# Fitting a nanobody to an acidic patch on an archaeal OB fold

A protein surface that mixes acidic side chains with small hydrophobic ones poses a problem for any binder. Covering the hydrophobic groups pushes water away from the neighboring charges, and those charges then need partners in the right places.

The target here was an Ssb-like OB fold domain-containing protein, annotated as a single-stranded DNA binding protein, from a Thorarchaeota archaeon. The binder was a 118-residue nanobody. All structures and binding changes below were computed from predicted interfaces, not measured.

Target sequence: MSSQSETNVTTIAKLQPTDSYYNIRFVVMDKGDSRIVRIRPSDRKALVCDVTVADETASIRLTLWNDDVDFIETGRAYALTGGRVGLYDESMFLTRGRGGAFRQIDEDLVPCSDPDMSRPFAWKQVRSRKRSERGTPLTGHRTGEMRGYSRRKGF

Starting nanobody: QVQLVESGGGLVQPGGSLRLSCVASGFTVSDYRINWFRQAPGKEREFVAGVIRRPGRTYYADSVKGRFTVSRDDAKNTVYLQMNSLKPEDTGVYYCKRISSSSSPDLWGQGTQVTVSS

Here is the predicted structure of the unmutated complex.
Amino acid sequence: MSSQSETNVTTIAKLQPTDSYYNIRFVVMDKGDSRIVRIRPSDRKALVCDVTVADETASIRLTLWNDDVDFIETGRAYALTGGRVGLYDESMFLTRGRGGAFRQIDEDLVPCSDPDMSRPFAWKQVRSRKRSERGTPLTGHRTGEMRGYSRRKGF
Amino acid sequence: QVQLVESGGGLVQPGGSLRLSCVASGFTVSDYRINWFRQAPGKEREFVAGVIRRPGRTYYADSVKGRFTVSRDDAKNTVYLQMNSLKPEDTGVYYCKRISSSSSPDLWGQGTQVTVSS
Repeated sequence: MSSQSETNVTTIAKLQPTDSYYNIRFVVMDKGDSRIVRIRPSDRKALVCDVTVADETASIRLTLWNDDVDFIETGRAYALTGGRVGLYDESMFLTRGRGGAFRQIDEDLVPCSDPDMSRPFAWKQVRSRKRSERGTPLTGHRTGEMRGYSRRKGF
Repeated sequence: QVQLVESGGGLVQPGGSLRLSCVASGFTVSDYRINWFRQAPGKEREFVAGVIRRPGRTYYADSVKGRFTVSRDDAKNTVYLQMNSLKPEDTGVYYCKRISSSSSPDLWGQGTQVTVSS
């Protein structure tokens, strides 16, 4: 099948915390406890649950909201279209995104938990050398080294 | 008509080994992804290990990696879980599950009890 979904699939190891939308396939490895949170400014309540998902290249935390919490089950394979990657405390996490969708898939996908792309700063290790990131506007402490390059642009 | 039946559970001391069997009837086991799950008292079922269809590559939860091995015998239509270096936290009911496809629904086995205790 030569559908656009095949040509647009990103492996978990290549995810970056940018404004891009990603099409991803994965197996759900583990599912944390769900909890209720308040969404500001509307003050509405939402159900949220973190799961660990993996493809053949890496694992990442996925944050599920509301009806997605019951839809996503451990040990099962899914495709996510239109997924987004965020950062919290230098750790990446994946979300469905407003226009995104999960779909169960029947594919021979073998998950690999290493590396964990949600370890703090893991996303910096996969980037190749580029001037725009050798410094580090991305962290507040300028880390011992990197750069002085750039701050002007940020995540 | 279609079913999965687990066997091989029992009581074993820490550090011991057990081999569980999951025998499939009414379908060819190598056409499906088969997972093992376990459920400890008072806890949710958790993923343990699995095997994909066809070439049969295997994968494991971090908590069992290096100690447990999944294998499949296509001639006997059976998936095995070899559990070595057992710990008390491995205690629970172990289930095998055929993961649904576009043409076939999920199928659970009945479970087999594993107890690791001094």

Numbering runs sequentially along each chain and follows no antibody scheme. On the target, loops supplied the acidic E56, E73, D106, E107 and D108, along with T74, L109, V110 and P111. Strands supplied M29, G75, R76 and Q104.

In the starting model, the nanobody's CDR1 hydrogen-bonded to target backbone, CDR2 lay against the target's D106 to P111 stretch, and CDR3 met target R76 and Q104. Framework residues F37 and F47 rested on target T74 and M29. Both chains had a D106.

A script chose the swaps, all in the nanobody. Each candidate was built from the baseline, the best design up to that point, and compared with it.

## R33N/I52T/Y59I

The predicted effect of R33N/I52T/Y59I on binding was strongly negative. In the baseline, CDR1's R33 hydrogen-bonded to the backbone of target E107 and L109. In CDR2, I52 sat against target D108 and V110, and Y59 against V110 and P111. All three replacements were smaller and may have left this loop poorly covered, but the candidate had no reliable pose in which to check.

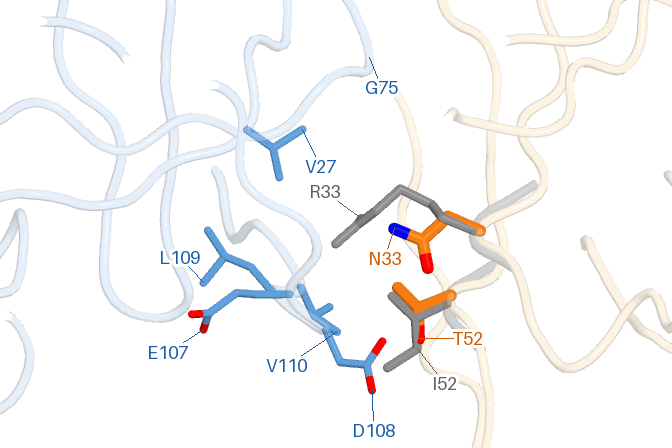
R33N and I52T overlaid on the baseline pose near target E107, L109 and V110, with old side chains gray, new ones orange and target residues blue. These views use one predicted model apiece and draw its polar contacts as dashes; the text counts only contacts that most of the models share.

## R57A/S101W/S102Q

The modelled interface after R57A/S101W/S102Q was far less stable. CDR2's R57 had formed a salt bridge with target E56 and leaned on V110, and alanine has neither the charge nor the reach for that. The two CDR3 serines had only grazed target D106. With no dependable placement for the candidate, the lost charge could not be separated from the added bulk.

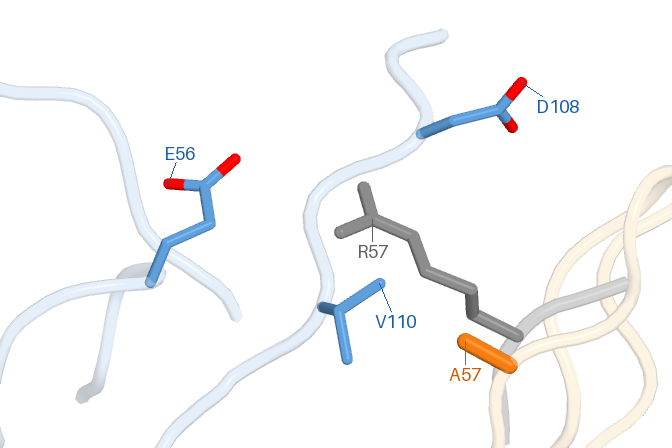
R57A beside target E56, D108 and V110.

## R33P/I52K/I99F

Against the target, R33P/I52K/I99F made for a much worse predicted binder. Proline removed the side chain that had bonded to target E107 and L109, and lysine brought a charge to a position beside target V110. Phenylalanine enlarged CDR3's I99, which had only brushed target G75 and R76. The model found no convincing pose, and any of the three could have contributed.

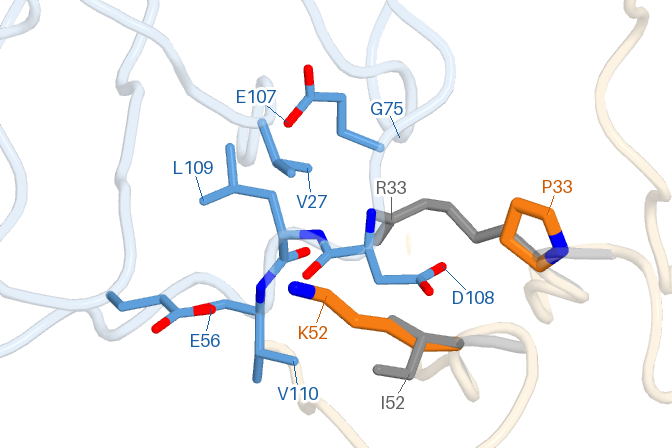
I52K and R33P overlaid on the baseline pose near target E107, D108, L109 and V110.

## I52H

Compared with the baseline, I52H was predicted to bind far more weakly. This swap alone was enough to leave the pose uncertain. Isoleucine had fitted against target D108 and V110, so the likely lesson is that a flat, polar ring is a poor substitute for a compact aliphatic group here.

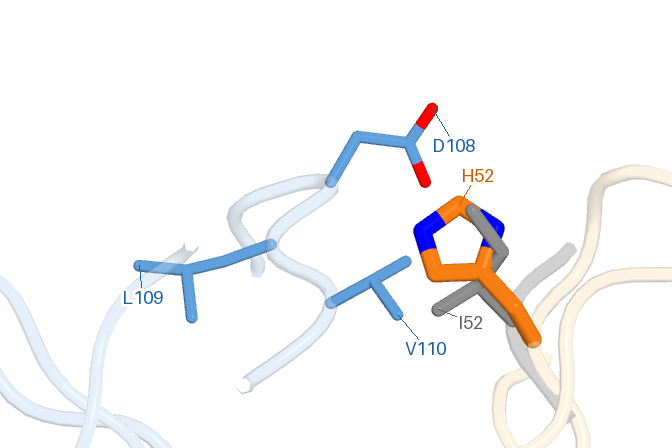
I52H beside target D108, L109 and V110.

## S100V/S101I/D106N

S100V/S101I/D106N had a large negative effect on computed binding. In CDR3, S100 had hydrogen-bonded to target R76 and Q104, while S101 had little contact. The nanobody's D106 had paired with target R76, though it also sat near the like charge of target E73. The swaps removed two hydroxyls and a charge, which may have cost more than easing that repulsion could repay. No trustworthy pose emerged.

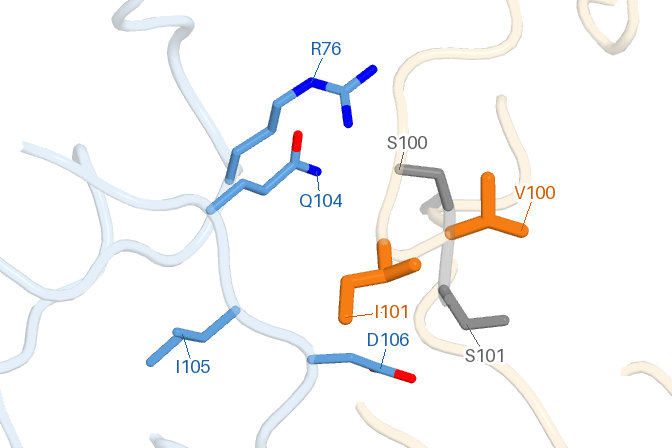
S100V and S101I near target R76, Q104 and D106.

## I52R/I99Y/S102R

After I52R/I99Y/S102R, the predicted interface was much less stable. Two extra arginines might seem a natural match for an acidic site, but one displaced the isoleucine lying against target D108 and V110. The other two swaps put large side chains at CDR3 positions that had made only glancing contact. The candidate could not be placed reliably, so crowding remains a guess.

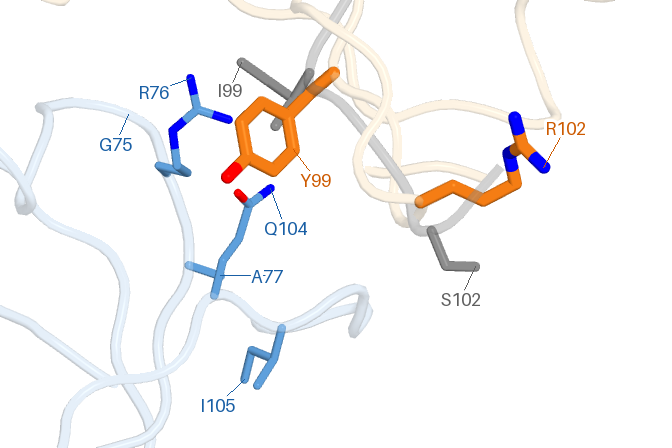
I99Y and S102R overlaid on the baseline pose near target G75, R76 and Q104.

## S101R

S101R made for a worse binder in the prediction. Serine had only skimmed target D106, and arginine now packed against it, but without a salt bridge. The extra contact does not explain the decline, although restraining a long, charged side chain without pairing it could carry a cost.

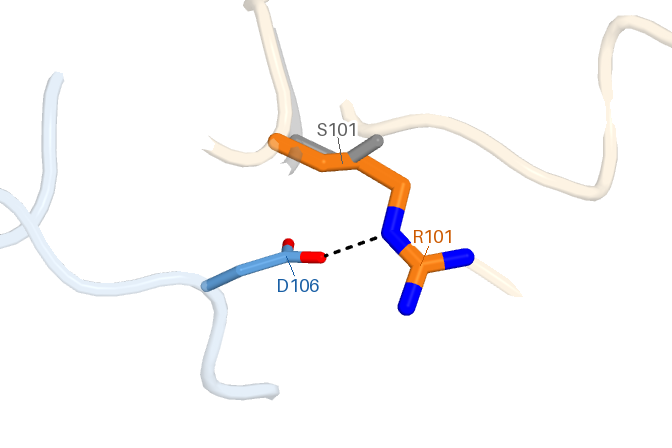
S101R beside target D106.

## R53V/Y59R/S101G

Next to the baseline, R53V/Y59R/S101G was far weaker in computed binding. CDR2's R53 had formed salt bridges with target D106 and D108, plus a hydrogen bond to the target's D106 backbone. Valine could make none of these with its side chain. Meanwhile, arginine replaced the aromatic ring over target V110 and P111, and glycine probably loosened CDR3. Without a credible pose, no single swap could be blamed.

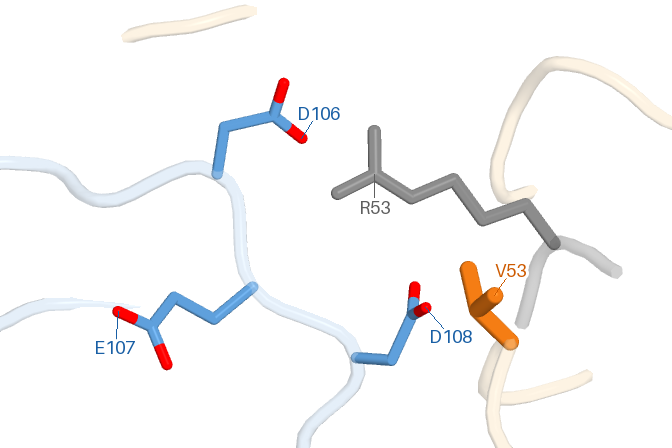
R53V overlaid on the baseline pose near target D106, E107 and D108.

## I34M

The predicted effect of I34M on binding was about neutral. Neither isoleucine nor methionine at this CDR1 position kept steady contact with the target, which fits a conservative exchange facing away from the interface. The swap was not carried forward.

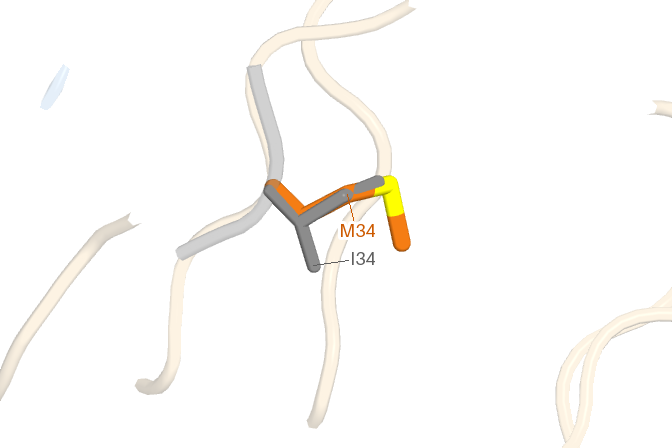
I34M, with no target residue close enough to be drawn.

## R33N

With R33N alone, the modelled interface was far less stable, and the pose could not be pinned down. Asparagine can donate hydrogen bonds, but it is probably too short to reach the backbone of target E107 and L109 as arginine had. This swap was sufficient for a large predicted loss without the I52T and Y59I that had accompanied it earlier.

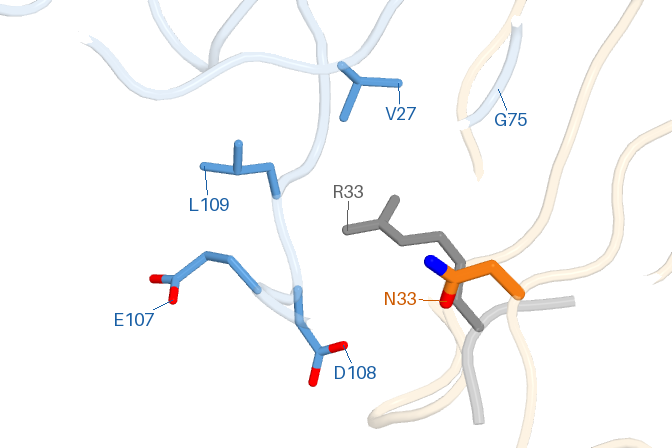
R33N near target E107, D108 and L109.

## I52V/R54K/P105G

Against the target, I52V/R54K/P105G made for a better predicted binder, and it became the baseline. Valine kept isoleucine's contacts with target D108 and V110. Lysine at CDR2 position 54 only grazed target D108, as arginine had, and CDR3 position 105 had no steady contact before or after.

The visible changes were elsewhere. The nanobody's R53 gained a backbone hydrogen bond to target D108. Its S100 traded side-chain bonds to target R76 and Q104 for a backbone bond to R76, and its S103 gained a bond to target E73. Replacing rigid proline with glycine may have let CDR3 resettle, but none of the three swaps was tested alone.

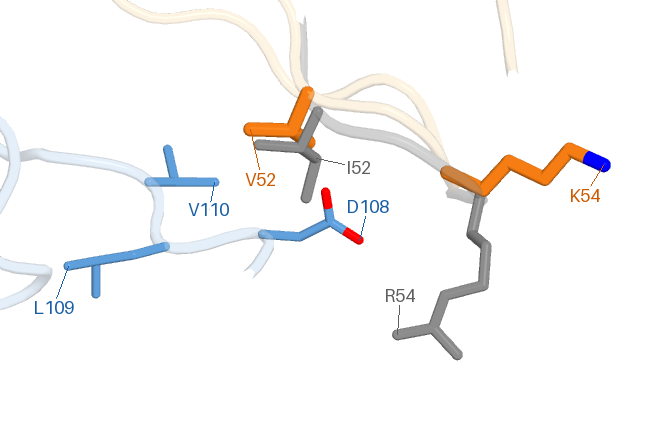
I52V and R54K near target D108, L109 and V110.

## R53G

Relative to the new baseline, R53G was predicted to bind far more strongly, and it too was carried forward. Arginine's salt bridges to target D106 and D108 disappeared, as did the backbone bond to D108, leaving glycine in only faint contact. The nanobody's V52 lost its contact with target V110, while its R57 gained the salt bridge to target E56 also seen in the starting design.

These contacts hardly explain so large a gain. Exposed salt bridges often contribute little, and glycine may have allowed CDR2 a more comfortable shape. Valine, tried here earlier alongside other swaps, would not have offered that freedom.

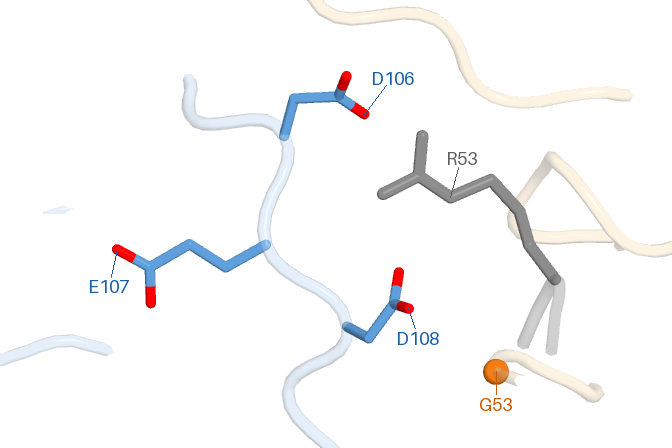
R53G near target D106, E107 and D108.

## I99L

I99L had a negative effect on predicted binding. In this baseline, I99 packed against target R76, and leucine did too. However, the nanobody's S103 lost its hydrogen bond to that same arginine. Moving the side chain's branch point may have been enough to disturb the neighboring polar contacts.

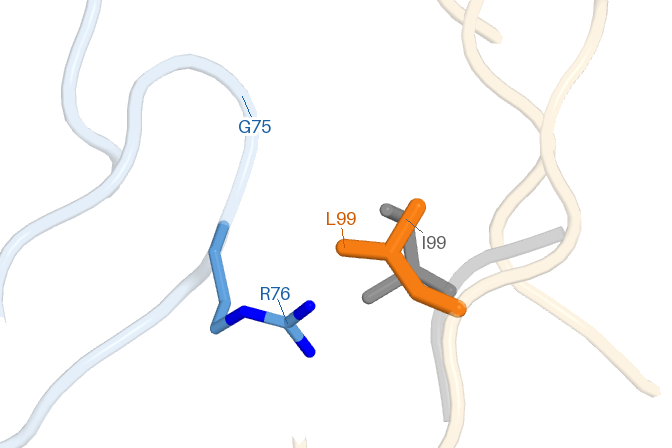
I99L beside target G75 and R76.

## R33F/R57T/S102G

The computed interface after R33F/R57T/S102G was much less stable, with no well-defined pose. Phenylalanine cannot donate R33's hydrogen bonds to target E107 and L109, and threonine cannot replace R57's salt bridge to target E56. S102 had only brushed target R76 and Q104. Losing R33 is a plausible cause, given R33N, though the other swaps may have added to it.

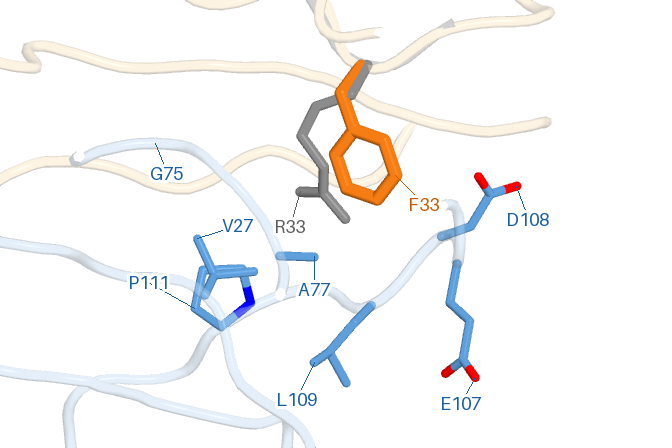
R33F overlaid on the baseline pose near target V27, E107, L109 and P111.

## S102W

S102W made for a worse binder in the model. Despite its size, tryptophan only grazed target Q104, where serine had lightly touched both R76 and Q104. Next door, the nanobody's S103 lost its hydrogen bonds to target E73, R76 and Q104. The large ring apparently pulled the loop out of position and gained little in return.

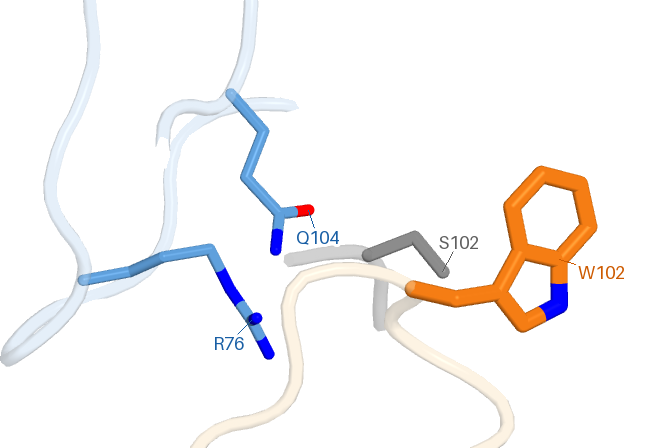
S102W near target R76 and Q104.

## S100L

Set against the baseline, S100L was far weaker in predicted binding. Leucine kept the backbone hydrogen bond to target R76, but the nanobody's S103 lost its bonds to target E73 and R76. Even where a residue bonds through its backbone, a small polar side chain may be needed to preserve the loop's shape. That reading also fits the earlier candidate containing S100V.

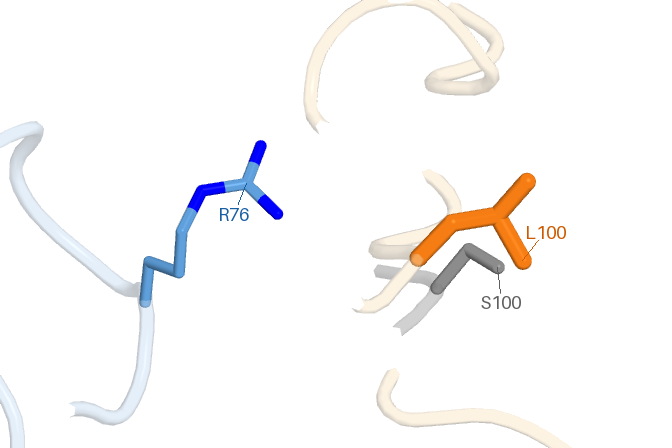
S100L beside target R76.

## The final design

The best design carried I52V/R53G/R54K/P105G. It had a confidently modelled interface and was predicted to bind far better than the starting nanobody.

Final nanobody: QVQLVESGGGLVQPGGSLRLSCVASGFTVSDYRINWFRQAPGKEREFVAGVVGKPGRTYYADSVKGRFTVSRDDAKNTVYLQMNSLKPEDTGVYYCKRISSSSSGDLWGQGTQVTVSS

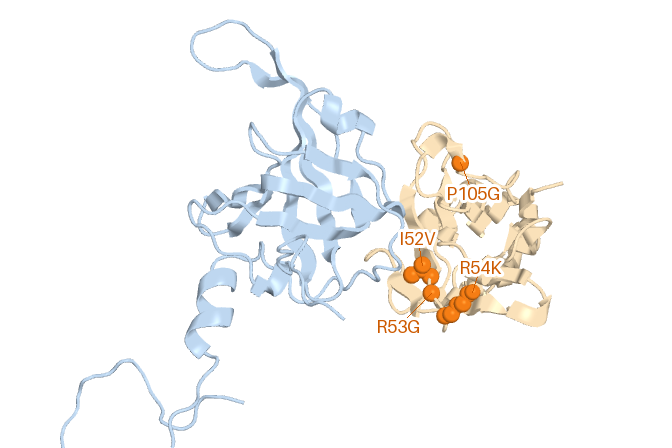
The whole final complex, with the target pale blue, the nanobody pale orange and side chains that differ from the start shown as orange spheres.

## What this target wants from a binder

Along the target's acidic loop, the predictions favor a long hydrogen-bond donor at nanobody position 33, where arginine reached the backbone of target E107 and L109. They also favor a compact aliphatic residue at 52 and glycine at 53. Nanobody R57 paired with target E56, and Y59 covered target V110 and P111. Every candidate changing either fared badly, though always with other swaps present.

Around target E73, R76 and Q104, the predictions favor isoleucine at nanobody position 99 and small serines from 100 to 102, with S103 free to hydrogen-bond to all three target residues. The nanobody's K97 and D106 paired with target E73 and R76 respectively, although each also lay near a like charge. Its N35 bonded to the backbone of target G75, while F37 and F47 covered target T74 and M29. Of these five supporting residues, only D106 was varied, and never alone.

The predictions argue against shortening R33, putting a bulky or polar group at 52, or enlarging the CDR3 serines at 100 to 102. They also argue against adding positive charge simply because the site is acidic: the largest predicted gain came from removing an arginine.